The starting design was an antibody Fv directed at SinR, an HTH-type transcriptional regulator from Bacillota. Its heavy chain (HC) and light chain (LC) are each numbered sequentially here.

Target: MSEFTLIVGKRIRKARKAKNLTLEELAERCGLHPAYIGQLERGVKNASLYTLEKIACALELSLTDLVGNSDIVTETAKTNIPADCRSIICTLPPQSHELVYELLKQIINLER

Starting design: VH: QVQLQQPGAELVKPGASVKLSCKASGYLDDDDDIHWVKQRPGHGLEWIGEIDPDRGETNYNEKIQKKATLTADKSSSTAFMQLSSLTSEDSAVYYCARSDHYYVLDVWGAGTTVTVSS VL: DILLTQSPAILSVSPGERVSFSCRASQSIDNVLHWYQQRTNGSPRLLIKYASTLASGIPSRFSGSGSGTDFTLSINSVESEDIANYYCQQNYDLPFTFGSGTKLEIK

Co-folded model of the target and the binder:
């Protein structure tokens, strides 16, 4: 179990409880199974960036709120690369957003 | 540094209810949960459920749902388990335990021995 | 429910011997398995978390291994204070479950 997975899971749990949502209610918002979200909160499963974005959206958070922190990104300097990436994407036309999404999926496949 | 205090014993009659307490001394983190575990004589350990004492959110073992009701009083740092409609099968030691940062049961109370007899 | 099967029910060993406890899960639980010690008239005590990580204050003669479905707790040189029941427990999925336990006896 990685420290990253545990940190992200705790953020999901804290945000869900702050909104007084049950696992079942969050799962319905995300289109996910409640048991799977429970596993994510306990840090016993990894989630794709796509899954984390769905959860963040359901919790009215940004993806950066779930994954952004120097403690999570141990191999990078104290830069905020996710926030910089968001700023760059926001300057692009909406039709480019799907292309960026597809490029990110290719990067994920290369890391695997 | 967290300790969980439980009363030692409860003697109750069949069909009655009992409310067991678990008082936390020291600081509970806001994402700590209190768990309850049953141990019958000569048997292993059975997870009853958990409660988030700050929010009141509960999860129960569905096989024992409706026997136990978990509550918490944040002002007294005390979690409670009410057991209803007691039978001899409910005679057991009942532990409370805190789940830590890693979601493991790292602090346990001494247990309350519940004896159901007529 | 995830069933945890512990074997054997009783282990009898001499002081100083190495002993191993077996726990098998009914489905893969990755490394999400924890070990507890319970002495006679005592409360359970966390020994090993996440299959192999020693809990705070636990002697280094204890170790854990395994992943997936097969897990092992080991004591490399048994001492008289190790007489107890040993339980495995999973929190991979709800409900959390415990194994039936293995009793350690000293000859």
């Amino acid at each position: 179990m990685s420290e990253f997975t545990l940190i992200v899971g705790k953020r999901i749990r804290k945000a869900r409880k702050a909104k007084n949502l049950t696992l079942e209610e969050l799962a319905e918002r995300c289109g996910l199974h409640p048991a799977y979200i429970g596993q994510l909160e306990r840090g016993v499963k990894n989630a794709s960036l796509y899954t984390l974005e769905k959860i963040a959206c359901a919790l009215e958070l940004s993806l950066t709120d779930l994954v952004g922190n120097s403690d999570i990104v141990t191999e990078t300097a104290k830069t905020n690369i996710p926030a910089d990436c968001r700023s760059i994407i926001c300057t692009l036309p909406p039709q480019s957003h799907e292309l960026v999404y597809e490029l990110l999926k290719q990067i994920i496949n290369l890391e695997r | 540094q967290v300790q969980l205090q439980q009363p030692g014993a409860e003697l109750v009659k069949p069909g009655a209810s009992v409310k067991l307490s678990c008082k936390a001394s020291g600081y509970l983190d806001d994402d700590d949960d209190i768990h309850w575990v049953k141990q019958r004589p000569g048997h292993g350990l059975e997870w009853i459920g958990e409660i988030d004492p700050d929010r009141g959110e509960t999860n129960y073992n569905e096989k024992i749902q409706k026997k136990a009701t978990l509550t918490a009083d944040k002002s007294s740092s005390t979690a409670f388990m009410q057991l209803s409609s007691l039978t001899s099968e409910d005679s057991a030691v009942y532990y409370c335990a805190r789940s830590d940062h890693y979601y493991v049961l790292d602090v346990w109370g001494a247990g309350t021995t519940v004896t159901v007899s007529s | 429910d995830i069933l945890l099967t512990q074997s054997p029910a009783i282990l009898s060993v001499s002081p100083g011997e190495r002993v191993s406890f077996s726990c098998r899960a009914s489905q893969s639980i990755d490394n999400v398995l924890h070990w507890y010690q319970q002495r006679t008239n005592g409360s359970p005590r966390l020994l090993i978390k996440y299959a192999s990580t020693l809990a705070s204050g636990i002697p280094s003669r204890f170790s854990g291994s395994g992943s997936g479905t097969d897990f092992t707790l080991s004591i490399n040189s048994v001492e008289s204070e190790d007489i107890a029941n040993y339980y495995c427990q999973q929190n991979y999925d709800l409900p959390f479950t415990f194994g039936s336990g293995t009793k350690l006896e000293i000859k």

All structures and binding outcomes were computed rather than measured. The HC lay against a basic, helical stretch of the target, where HC D31, D33, D52 and E57 formed salt bridges with K10, R13, R16 and K17. In CDR-H3, HC H101 rested on target K10, while HC Y102 and Y103 covered target L6. The LC met the target at M1 and around Q39, R42, V44 and K45.

The LC Y92F mutant was predicted to bind about as well as the starting design, which remained the running best. Removing this CDR-L3 hydroxyl cost a hydrogen bond to target K45. The ring still lay on target V44 and K45, and the backbone still bonded to Q39 and R42, so the hydroxyl appeared dispensable.

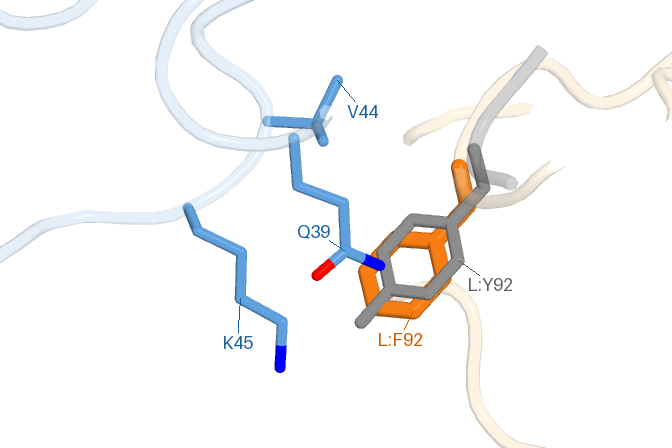
LC Y92F beside target Q39, V44 and K45, with the old side chain gray, the new one orange and target residues blue. These views use one predicted model apiece and draw its polar contacts as dashes; a bond that most other predictions lack is treated as absent in the text.

HC D52G with LC Y92I made predicted binding far weaker. Glycine removed the CDR-H2 carboxylate that had paired with target K17, and isoleucine replaced the flat ring on target V44 and K45. The complex could not be modelled reliably, and either mutation might have been responsible.

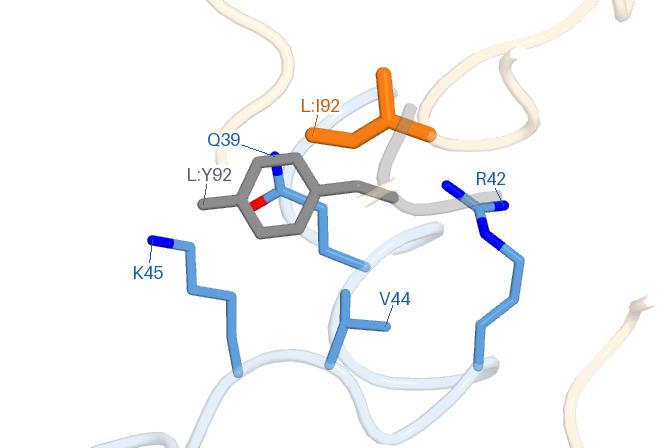
LC Y92I with target Q39, R42, V44 and K45.

Following LC D30T, the target was expected to be bound about as well as by the running best, and the mutation was set aside. This CDR-L1 aspartate had only grazed target V44, and threonine made no consistent contact, so little seemed to be at stake.

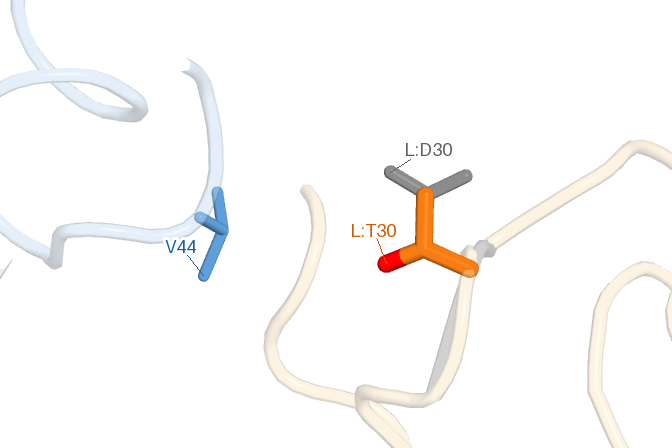
LC D30T near target V44.

HC H101F, within CDR-H3, favored binding in the prediction and became the running best. Histidine had packed against target K10 alone. Phenylalanine reached both L6 and K10, and a backbone hydrogen bond to K10 appeared. A nonpolar ring plausibly suited the leucine and the hydrocarbon stem of the lysine.

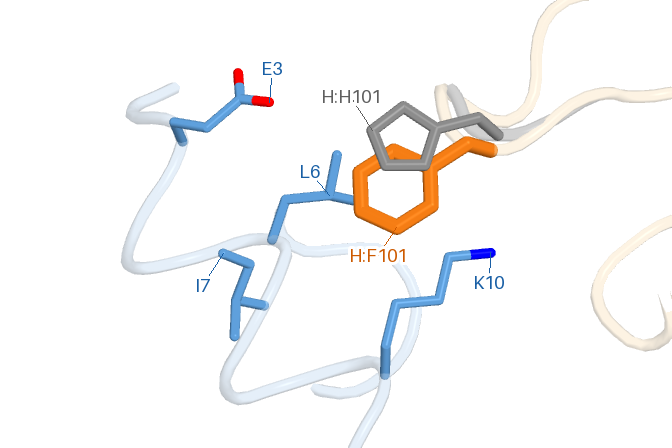
HC H101F among target E3, L6, I7 and K10.

With HC F101D and LC D93S in place, the target was predicted to be engaged worse than by the running best. Aspartate formed a salt bridge with target K10 but gave up the ring's packing and the backbone bond. In CDR-L3, serine replaced glancing contacts with a hydrogen bond to target Q39. The new polar contacts probably failed to repay the lost packing, though the two mutations were not separated.

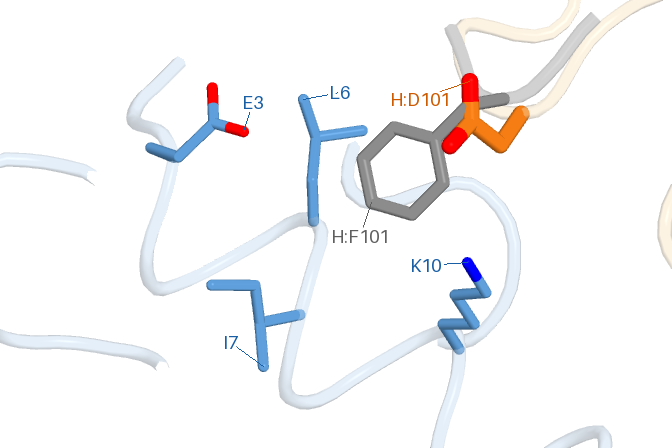
HC F101D among target E3, L6, I7 and K10.

As far as predicted binding went, HC R55K with LC D30N was beneficial, and both were carried forward. In CDR-H2, lysine lay against target K17 as arginine had, while LC N30 still just brushed target V44. Elsewhere, HC Y103 gained packing on target R13, and LC Y92 lost its hydrogen bond to target K45. These small shifts did not clearly explain the gain.

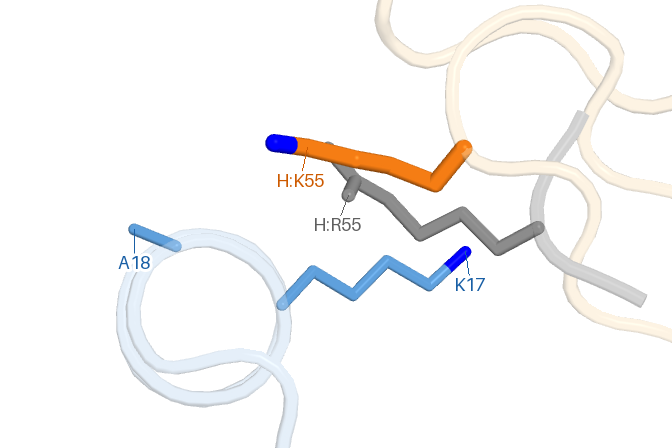
HC R55K beside target K17 and A18.

The mutant carrying HC Y102M and LC Y92N was computed to be a far weaker binder than the running best. HC Y102 had hydrogen-bonded to target E3 and packed against E3 and L6, while LC Y92 had covered target V44 and K45. No dependable binding position emerged. Losing a ring from each chain may have removed too much packing surface.

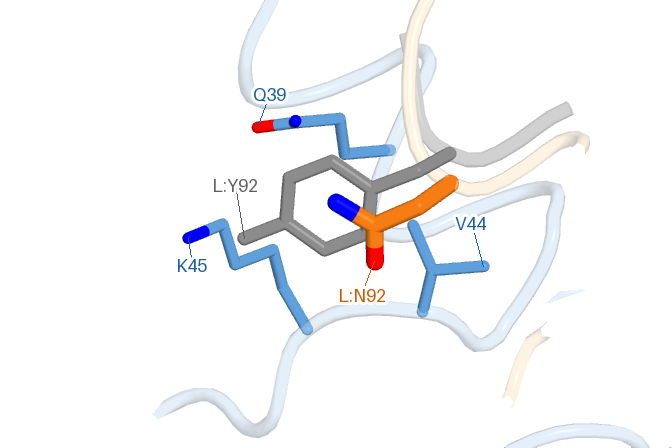
LC Y92N with target Q39, V44 and K45.

HC D100N made little difference to predicted binding and was not kept. Both aspartate and its neutral amide counterpart sat at the margin of target K10, suggesting that this CDR-H3 charge contributed little.

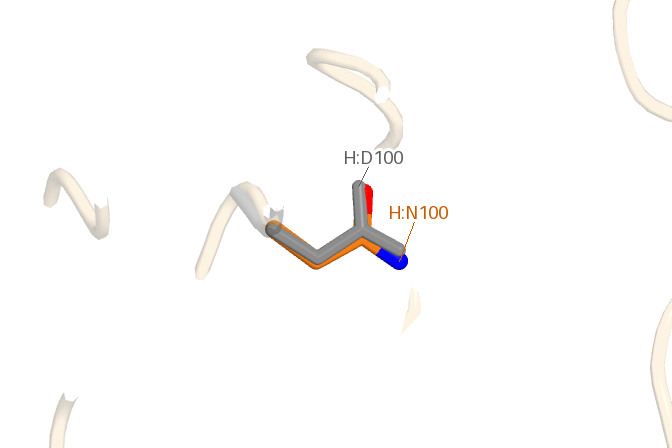
HC D100N, with no target residue close enough to be drawn.

Following LC Y92L and F96L, the target was expected to be bound worse than by the running best. LC L92 kept the packing on target V44 and the backbone bond to R42, but lost Q39 and K45. LC L96 no longer rested on target R42. Although LC D93 picked up a hydrogen bond to target Q39, the leucines seemed to cover this patch less well than the two rings.

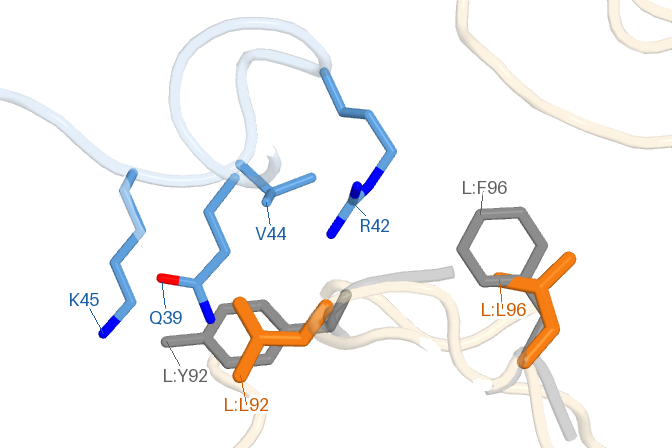
LC Y92L and F96L with target Q39, R42, V44 and K45.

LC V32M, within CDR-L1, strongly disfavored binding in the model. Valine had sat against target V44, whereas methionine packed on target M1. LC Y92 also lost its backbone bond to target Q39, and LC F96 came away from target R42. The longer side chain probably did not fit the valine's space and disturbed the neighboring CDR-L3 contacts.

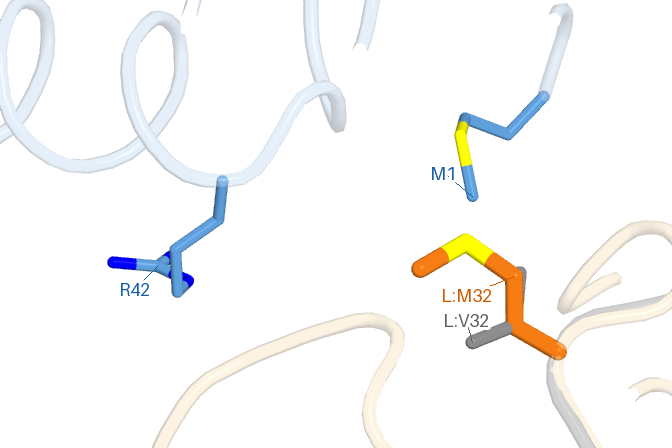
LC V32M with target M1 and R42, the old binder laid onto the new pose.

With HC F101N and LC N30D in place, predicted engagement of the target was worse than for the running best. HC N101 only skimmed target L6 and K10 and lacked the backbone bond. LC position 30 stayed peripheral, and the hydrogen bond from LC Y92 to target K45 returned. Lost ring packing was a likely cause, although the reversion at LC 30 could have contributed.

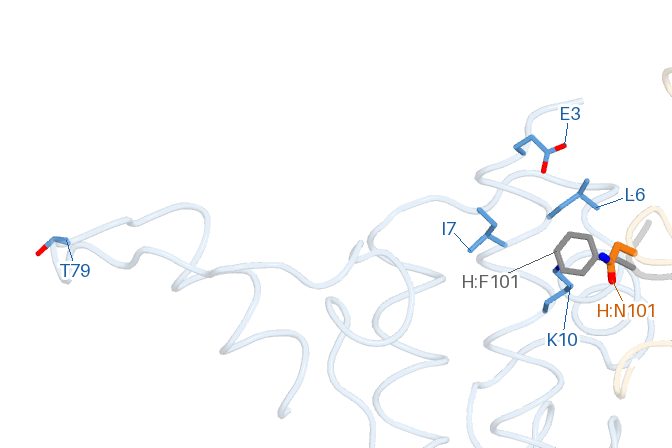
HC F101N with target E3, L6, I7, K10 and T79.

For predicted binding, HC Y102E with LC Y92W was severely detrimental, and the model found no convincing placement. Glutamate put a negative charge where tyrosine had contacted the acidic target E3 and nonpolar L6. Tryptophan kept a ring at LC 92 but added bulk by target V44 and K45. Repulsion, crowding or both could have been the cause.

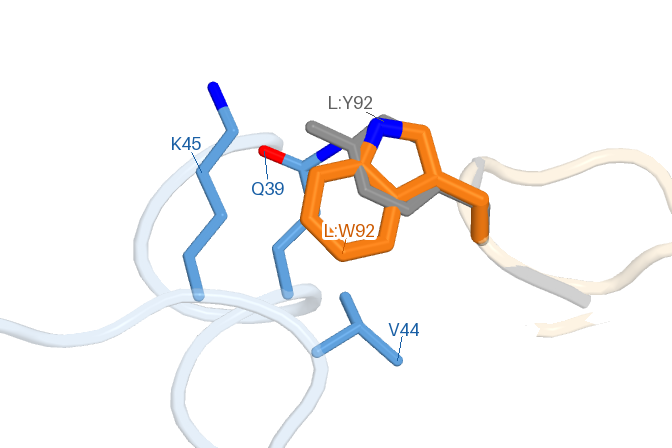
LC Y92W with target Q39, V44 and K45, the mutant laid onto the earlier design's pose.

The mutant carrying LC N31D and N91R was predicted to be a stronger binder and became the running best. In CDR-L1, aspartate turned a slight touch on target M1 into a hydrogen bond to its backbone. In CDR-L3, arginine kept the same backbone bond to target R42, while HC Y103 lost its packing on target R13. The new bond offered a possible explanation, but neither mutation was tested alone.

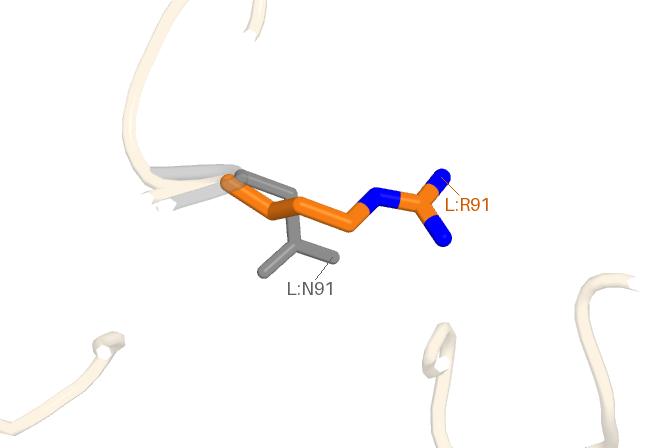
LC N91R, with no target residue close enough to be drawn.

HC Y103W with LC R91N left predicted binding about the same, and neither was kept. Tryptophan held on to target K10 and R42 and added R13, but lost L6 and E41, including the hydrogen bond to the E41 backbone. The backbone bonds from HC D31 to target R13 and from HC F101 to target K10 also disappeared. LC 91 bonded to target R42 as before, so arginine was not needed for that contact.

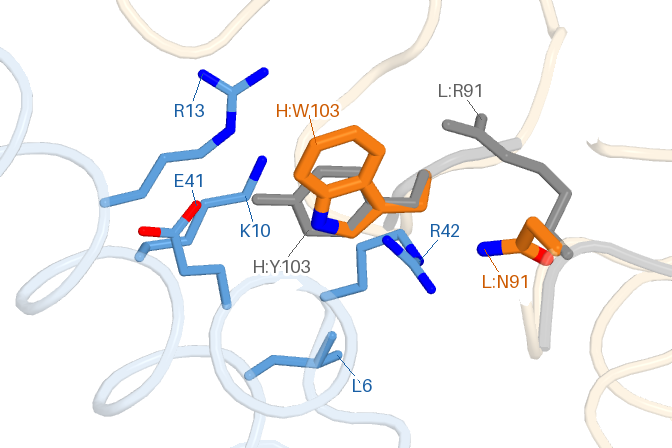
HC Y103W and LC R91N with target L6, K10, R13, E41 and R42.

Following HC E57N and F101E, the target was expected to be bound far worse than by the running best. In CDR-H2, asparagine gave up the salt bridges to target R16 and K17 and only brushed K17, L21 and T22. HC E101 retained the backbone bond to target K10 but none of the packing. Both losses plausibly contributed.

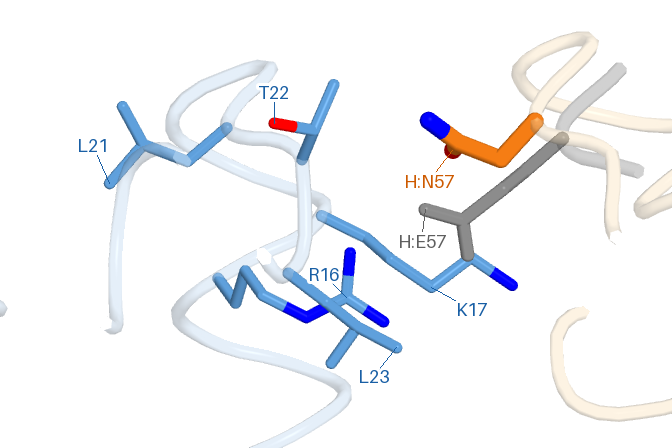
HC E57N with target R16, K17, L21, T22 and L23.

The best design overall carried HC R55K and H101F together with LC D30N, N31D and N91R. It was predicted to bind far better than the start, with moderate confidence in the modelled interface.

Final design: VH: QVQLQQPGAELVKPGASVKLSCKASGYLDDDDDIHWVKQRPGHGLEWIGEIDPDKGETNYNEKIQKKATLTADKSSSTAFMQLSSLTSEDSAVYYCARSDFYYVLDVWGAGTTVTVSS VL: DILLTQSPAILSVSPGERVSFSCRASQSINDVLHWYQQRTNGSPRLLIKYASTLASGIPSRFSGSGSGTDFTLSINSVESEDIANYYCQQRYDLPFTFGSGTKLEIK

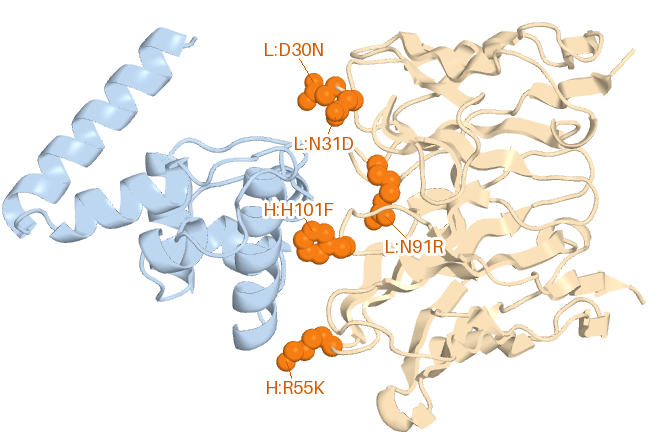
The whole final complex, with the target pale blue, the binder pale orange and side chains that differ from the start as orange spheres.

Against this target, the predictions favored acidic residues at HC 33, 52 and 57 facing target R13, R16 and K17, though none was mutated alone. Over target L6 and K10 they favored aromatic packing, most clearly phenylalanine at HC 101, supported by tyrosines at HC 102 and 103. Around target R42, V44 and K45, they favored a compact valine at LC 32, tyrosine or phenylalanine at LC 92, and phenylalanine at LC 96. Aspartate at LC 31 may have helped by bonding to target M1, while HC 100 and LC 30 tolerated the small polar swaps tried singly.

The clearest change to avoid was the longer methionine at LC 32. On the evidence of paired mutations, the predictions also disfavored acids or asparagine at HC 101, removing the CDR-H2 carboxylates, and stripping the rings from HC 102, LC 92 or LC 96.